# Paired replacements in a minibinder against the regulator ModE

The target was ModE, a DNA-binding transcriptional regulator from Eubacteriales that, in bacteria, is best known for controlling genes in response to molybdate. The chain used here may be one domain of it.

Target sequence: MFPHIKVELRAEDKFFGPGVCELLELIEQTGSLQSACMEMGLSYSKGSRMLRGIERQLGVSAVHRWTGGAGGGGAELTREGKLLIENYRYMTAEIEKYTETAFDKYFGGDWLNRE

The binder was a 73-residue minibinder built largely of β-strands.

Starting binder sequence: MRYRRVRGDLMIIFREKSPSGKISVFVFAANEKAYERVKKLLEDNKVKFLAKDGVVYLLTNNEEVIRKLEELA

Folding the sequences together gives this model.
């Protein structure tokens, strides 16, 4: 038995979570929205919608994209995109660490027979 | 393996399969020496990572690097 937690950032709807964060990370790793989407098994249109969701909610662009010329199109993270990844991952790390402590407190030992 | 914890004397490692199928890894180093060893291992293997205050995060397909991290724990 172990705890599992999924962290989402929301307004009315979710606009950021594990999937959106990974899309940004893969864009940074590959330099391409298309490549990042292929790695995640997402359509290009779904990946583009996820990026627009960030922009709509925050009023900033997480990704700078350009269309293909001789070298083809590409994408890179903006300063804001990098901050989103870093802050989300560090926040998630703190939550994971505390979750282990809280889990041990309430489900450690023989928790079914506590008085 | 979808989710795994490795707890050793030098660090605690949380790993989980991410939405893309890559492995999401958090490392909580017990001390500065362990922290520097993790960063060096990742640098030597050219793995991109975030690191702050004894915590290291990476997203990778490289099972060999993950195995090496677990050996350090």
């Amino acid at each position: 038995m172990f705890p599992h937690i999924k962290v989402e950032l929301r307004a009315e709807d979710k606009f950021f979570g594990p999937g959106v964060c990974e899309l940004l990370e893969l864009i940074e790793q590959t330099g391409s929205l298309q490549s990042a989407c292929m790695e995640m098994g997402l359509s290009y249109s779904k990946g583009s919608r996820m990026l627009r969701g960030i922009e709509r909610q925050l009023g900033v662009s997480a990704v700078h994209r350009w269309t293909g010329g001789a070298g083809g199109g590409g994408a890179e993270l903006t300063r804001e995109g990098k901050l989103l990844i870093e802050n989300y991952r560090y926040m998630t790390a703190e939550i994971e660490k505390y979750t282990e402590t809280a889990f041990d407190k309430y489900f450690g030992g023989d928790w079914l027979n506590r008085e | 393996m979808r989710y795994r914890r490795v707890r050793g004397d030098l660090m605690i490692i949380f790993r989980e399969k991410s939405p893309s199928g890559k492995i999401s890894v958090f490392v909580f180093a017990a001390n500065e020496k362990a922290y520097e060893r993790v960063k060096k291992l990742l640098e030597d293997n050219k793995v991109k990572f975030l690191a702050k205050d004894g915590v290291v995060y990476l997203l990778t397909n490289n099972e060999e690097v993950i195995r090496k991290l677990e050996e350090l724990a």

The binding site combined a loop, F2 to I5, with helical residues from two stretches of the target: E22 to M40, and I85 to D104. Glutamates dominated it (E22, E25, E28, E39, E86, E96, E100), with hydrophobic or aromatic footholds at F2, L26, M40, Y90 and A93 and a few basic residues such as R89 and K97.

No structure or binding effect was measured: the complexes were computer models, and the effects were predictions derived from them. Each design carried two replacements and was compared with the template, the best design so far; only a superior design became the next template.

## E16Q and F28Y

In the binder, loop residue E16 hydrogen-bonded to the target's H4 but lay near E96, which has the same charge. F28, on strand 3, packed against A93 and K97. With glutamine and tyrosine in their places, the design was inferior by the score, and the template was kept. Neither new side chain was placed confidently, so the contacts do not explain the result; the tyrosine's added hydroxyl may have suited the patch around A93 less well.

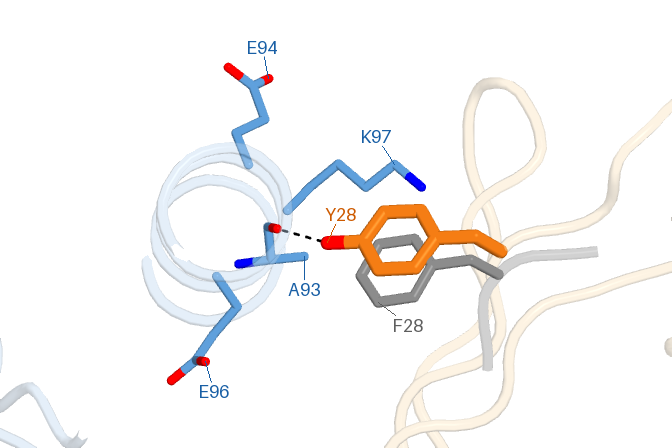
Close-up of F28Y, with the old side chain in gray, the new one in orange and the target's A93, E94, E96 and K97 in blue. Only one of the repeated predictions is pictured each time, with dashes for its possible hydrogen bonds; only those that persist from model to model count as bonds in the text.

## L50F and Y57W

L50, on strand 4, packed against the target's E86, R89 and Y90. Y57, on strand 5, both packed against and hydrogen-bonded to E25 and R89. This pair, too, was inferior by the score and was not carried forward. The new poses were uncertain. One plausible cost was the loss of the tyrosine hydroxyl, which tryptophan does not have.

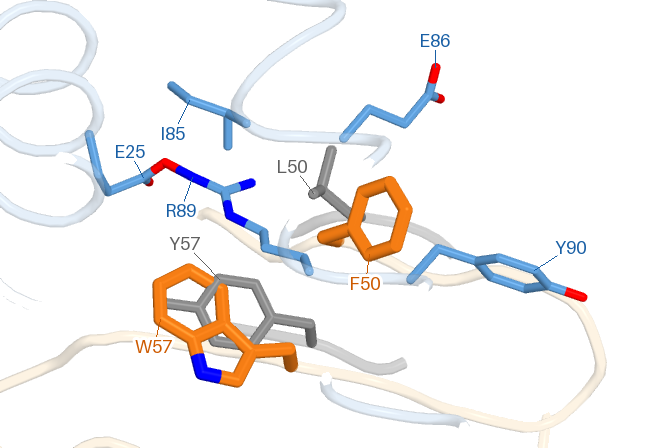
Close-up of L50F and Y57W beside the target's E25, I85, E86, R89 and Y90.

## L50F and K52R

Here L50F returned, now with a change at K52, a strand 4 residue that packed on the target's Y90. By the score, the design was about level with the template, which therefore stayed in place. F50 packed on I85 and E86, while R52 kept its packing on Y90 and added a backbone hydrogen bond to it. Elsewhere, the binder's R2 gained salt bridges with E96 and E100 as R5 lost its own with E100. These exchanges may have roughly cancelled out.

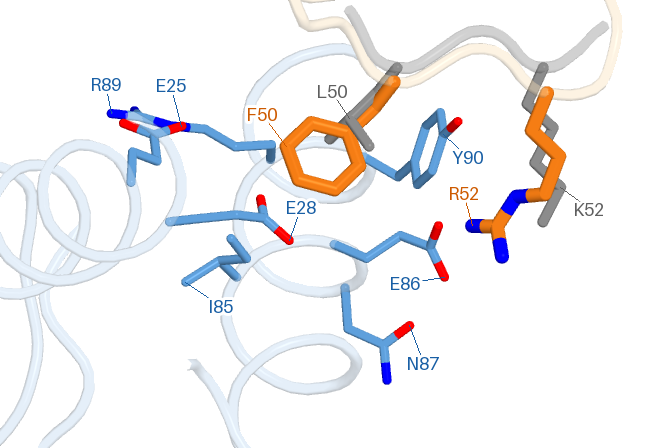
Close-up of L50F and K52R beside the target's E25, E28, I85, E86, N87, R89 and Y90.

## F28E and L59R

F28 still packed on A93 and K97. L59, on strand 5, packed on E22 and E25, and its backbone hydrogen-bonded to Q29. Replacing them with glutamate and arginine gave a design inferior by the score, and the template did not change. No reliable contacts could be read at either position. Glutamate probably fitted poorly at a hydrophobic position on a largely acidic surface.

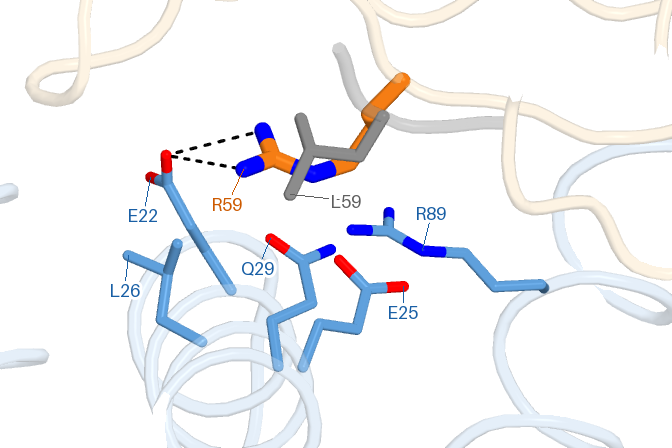
Close-up of L59R beside the target's E22, E25, L26, Q29 and R89.

## F14M and F26W

F14, on strand 2, packed against the target's E100, and F26, on strand 3, against R89, T92 and A93. Methionine at 14 and tryptophan at 26 left the design inferior by the score, so both were dropped. The model was unsure of both side chains. Tryptophan's extra bulk may have been hard to accommodate at 26.

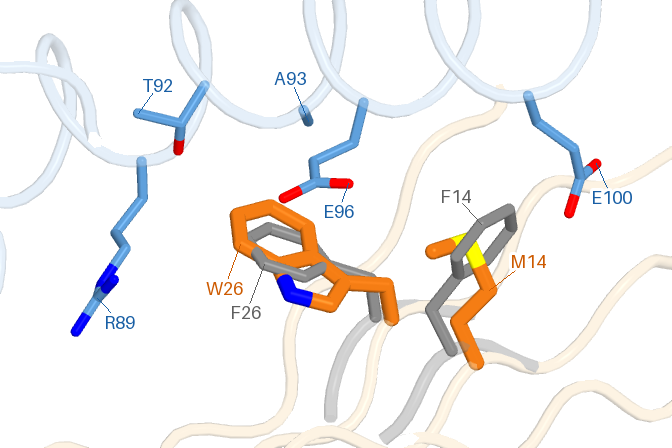
Close-up of F26W and F14M beside the target's R89, T92, A93, E96 and E100.

## R7S and Y57R

R7, on strand 1, formed a salt bridge with the target's E100, while Y57 held E25 and R89 by packing and hydrogen bonds. With serine and arginine there, the design was far inferior by the score, and the template stood. Neither replacement had a dependable pose. Serine cannot supply the positive charge that had paired with E100, which may account for part of the loss.

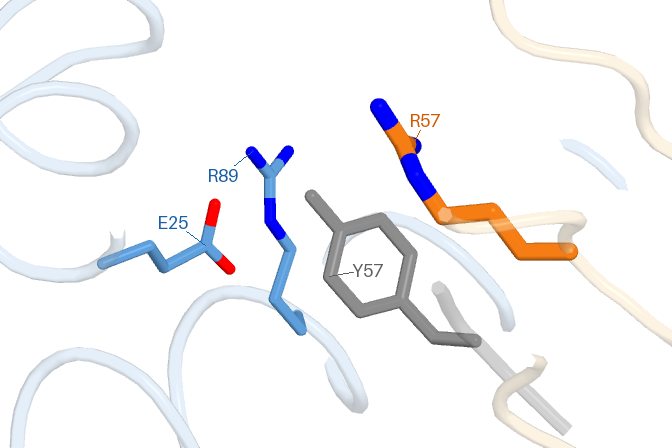
Close-up of Y57R beside the target's E25 and R89.

## R5Y and K52R

R5, on strand 1, packed on E100 and formed a salt bridge with it; K52 packed on Y90. The design carrying tyrosine and arginine at these positions was far superior by the score and became the new template. Y5 had no lasting contact with the target, and R52 still packed on Y90. The binder's R4, however, now formed salt bridges with E100 and D104, which may have more than replaced the one lost at R5. The two replacements' shares cannot be separated.

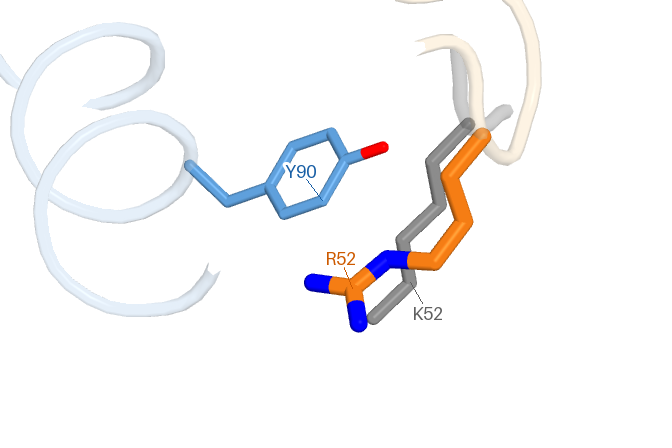
Close-up of K52R beside the target's Y90.

## M1E and L50W

M1, at the start of the chain, only grazed the target's F2, and L50 now packed on E86 and R89. Changed to glutamate and tryptophan, they gave a design far inferior by the score, and the template was retained. E1 made no lasting contact, and W50 kept only R89. R52 gained a salt bridge with E86, but contacts by M11, I13 and R15 disappeared. The large tryptophan may have fitted poorly where leucine had sat.

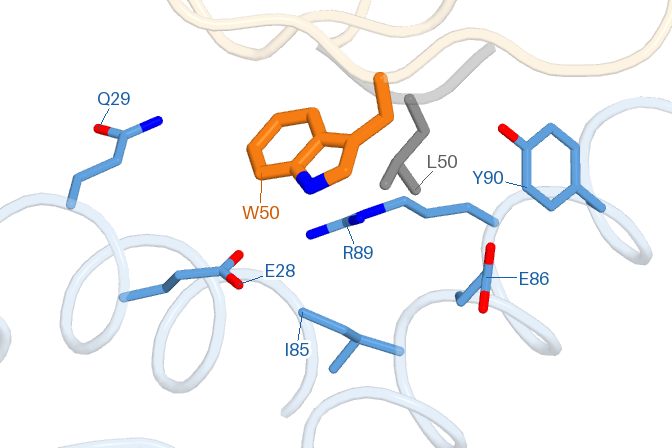
Close-up of L50W beside the target's E28, Q29, I85, E86, R89 and Y90.

## L50F and L59Y

L50 packed on E86 and R89, and L59 on E25. Phenylalanine and tyrosine in their places made the design far inferior by the score, and neither was kept. Their poses were too uncertain to interpret. L50F had earlier been part of a design level with its template, so L59Y may have carried much of the cost, though nothing here isolates it.

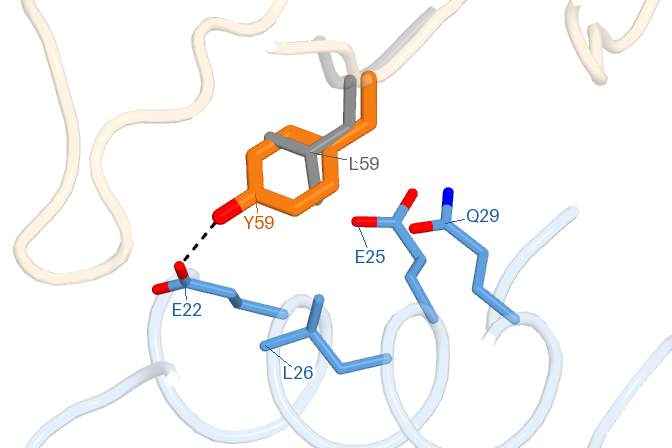
Close-up of L59Y beside the target's E22, E25, L26 and Q29.

## M1L and I13Q

M1 grazed F2, while I13, on strand 2, packed against the target's E96 and E100. Leucine and glutamine replaced them, and the result was far inferior by the score; the template was unchanged. L1 held nothing steadily, and Q13 made only slight contact with the two glutamates. M11, R15 and F26 also lost contacts. Polar glutamine was probably a poor substitute for isoleucine's hydrophobic packing.

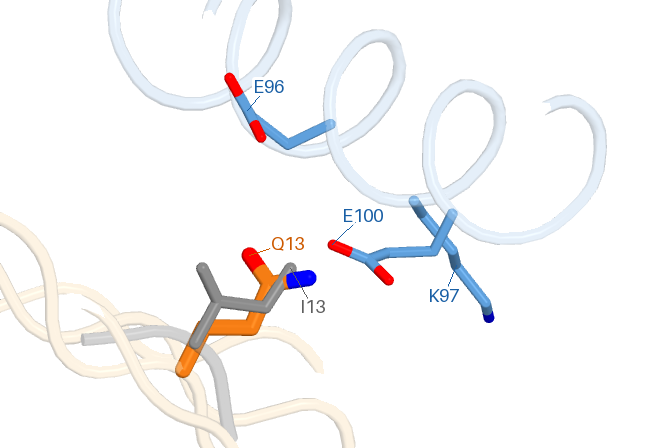
Close-up of I13Q beside the target's E96, K97 and E100.

## R15M and R52A

The loop residue R15 hydrogen-bonded to H4 and both packed against and formed a salt bridge with E96. R52 packed on Y90. With methionine and alanine, the design was far inferior by the score and was set aside. Neither new residue was positioned with confidence. Uncharged methionine cannot form the salt bridge with E96, a likely contributor.

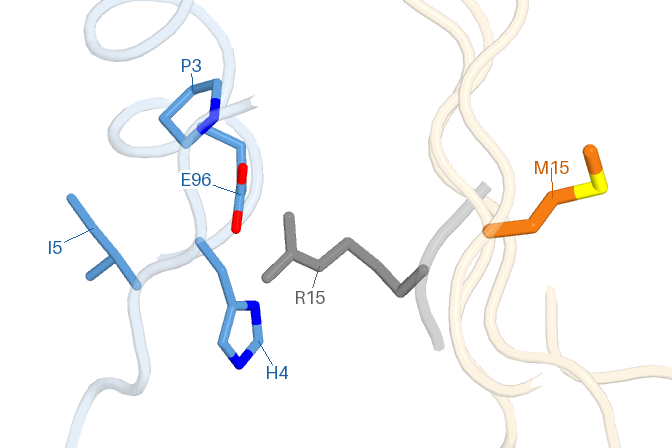
Close-up of R15M beside the target's P3, H4, I5 and E96.

## P19R and R52I

P19, in a loop, packed on the target's M40, and R52 on Y90. Arginine and isoleucine at these positions gave a design inferior by the score, so the template remained. Yet R19 hydrogen-bonded to the backbone of M40 and G41 and packed on M40 and L42, while I52 still packed on Y90. The local contacts thus do not explain the result; contacts lost by M11, I13 and R15 may.

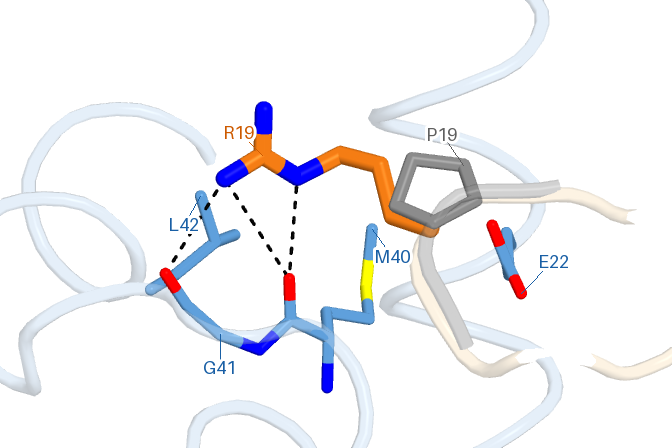
Close-up of P19R beside the target's E22, M40, G41 and L42.

## R52D and L59V

R52 packed on Y90 and L59 on E25. Aspartate and valine took their places, and the design was far inferior by the score. The template was not replaced. Neither pose was trustworthy, but a negative charge at 52, close to the target's E86, was probably unfavorable.

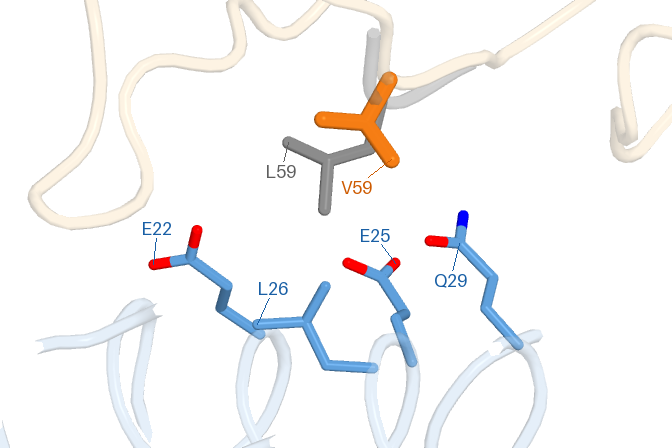
Close-up of L59V beside the target's E22, E25, L26 and Q29.

## P19K and K22R

P19 packed on M40. K22, on strand 3, packed on L26, hydrogen-bonded to Q29 and formed a salt bridge with E39. The design with lysine at 19 and arginine at 22 was superior by the score and became the template. R22 kept all of K22's contacts, and K19 only brushed E39 and M40, so the contacts explain little. The added positive charge near E39 may have helped.

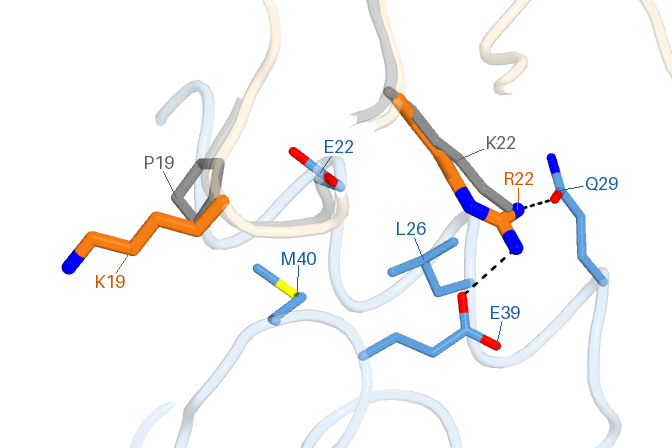
Close-up of K22R and P19K beside the target's E22, L26, Q29, E39 and M40.

## Y3R and Y5V

Neither Y3 nor Y5, both on strand 1, had a lasting contact with the target in this template. Replaced by arginine and valine, they yielded a design superior by the score, which was carried forward. The new residues made no steady contact either. M1 now packed on F2 and R2 on P3, although I13, R22 and L59 each lost a contact. The contacts do not settle the cause; another positive charge opposite an acidic surface may have helped.

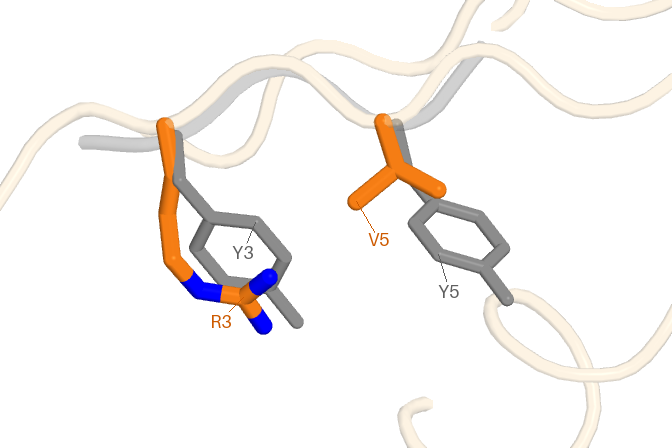
Close-up of Y3R and Y5V, where no target residue is close enough to be drawn.

## I12E and F26Y

I12, on strand 2, had no steady contact with the target, and F26 packed on A93 and E96. Glutamate and tyrosine made the design inferior by the score, and the template held. This was despite a new salt bridge from E12 to K97 and hydrogen bonds from Y26 to R89 and T92. The added contacts therefore do not explain the result; a negative charge facing many glutamates may have cost more than one salt bridge returned.

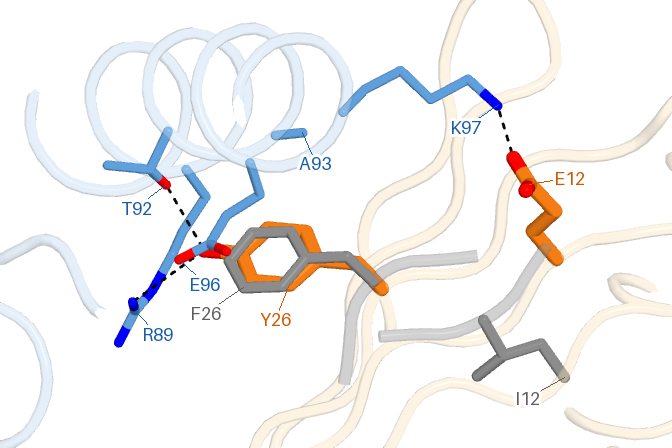
Close-up of F26Y and I12E beside the target's R89, T92, A93, E96 and K97.

## E16Q and S18A

E16 now only skimmed H4, while S18, in the same loop, hydrogen-bonded to the target's E22. With glutamine and alanine, the design was inferior by the score, and the template was kept. Q16 made no steady contact, and A18 merely grazed E22. Backbone hydrogen bonds from K19 and S20 to E22 appeared, but M1, R2 and M11 lost contacts. Alanine has no hydroxyl with which to replace serine's hydrogen bond.

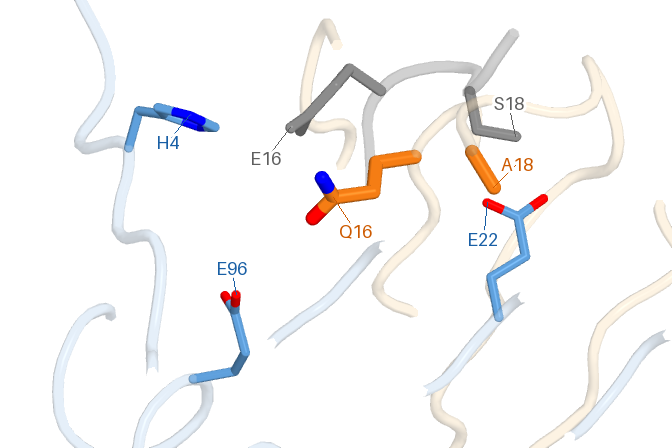
Close-up of S18A and E16Q beside the target's H4, E22 and E96.

## The best design

The best design overall was the one that introduced Y3R and Y5V. Relative to the starting binder it carried Y3R, R5V, P19K, K22R and K52R, and it was far superior by the score.

Final binder sequence: MRRRVVRGDLMIIFREKSKSGRISVFVFAANEKAYERVKKLLEDNKVKFLARDGVVYLLTNNEEVIRKLEELA

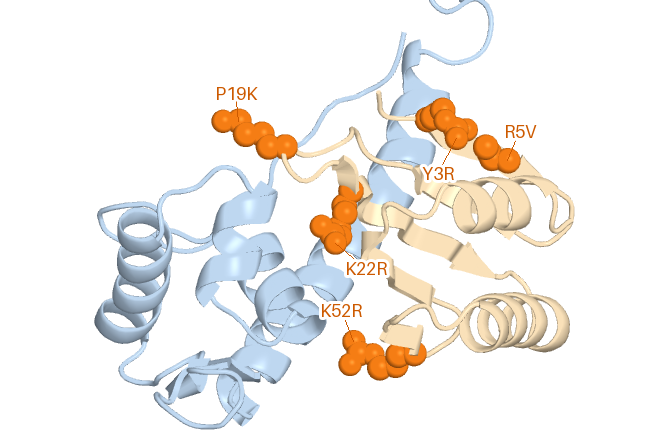
The whole final complex, with the target in pale blue, the binder in pale orange and the side chains that differ from the start as orange spheres.

## What this target wants from a binder

The predictions favor positive charge opposite the target's glutamates. In the final model, R2 and R4 reached E100, with R2 also pairing with E96 and R4 with D104; R15 paired with E96, R22 with E39 and K48 with E28. Designs that lost R7 or R15 were far inferior, though each also carried a second change.

Between these charges, the predictions favor compact hydrophobic or aromatic side chains: F26 and F28 around A93, I13 beside E100, L50 against E86 and R89, and L59 against E22 and E25. No substitute tried at these positions produced a superior design, although L50F was once level. Y57 combined packing with hydrogen bonds to E25 and R89, and neither tryptophan nor arginine matched it in the pairs tried. S18 and S20 offered small hydrogen-bonding side chains to E22. At 52, arginine was in the best design, whereas those with alanine, isoleucine or aspartate were inferior.

The clearest thing to avoid is new negative charge: every design that added an acidic residue, at 1, 12, 28 or 52, was inferior. Because replacements were always paired, these remain tendencies rather than isolated effects. Contact counting is also an unreliable guide, since some designs gained local contacts and still ranked lower, while Y3R and Y5V accompanied an improvement without steady contacts of their own.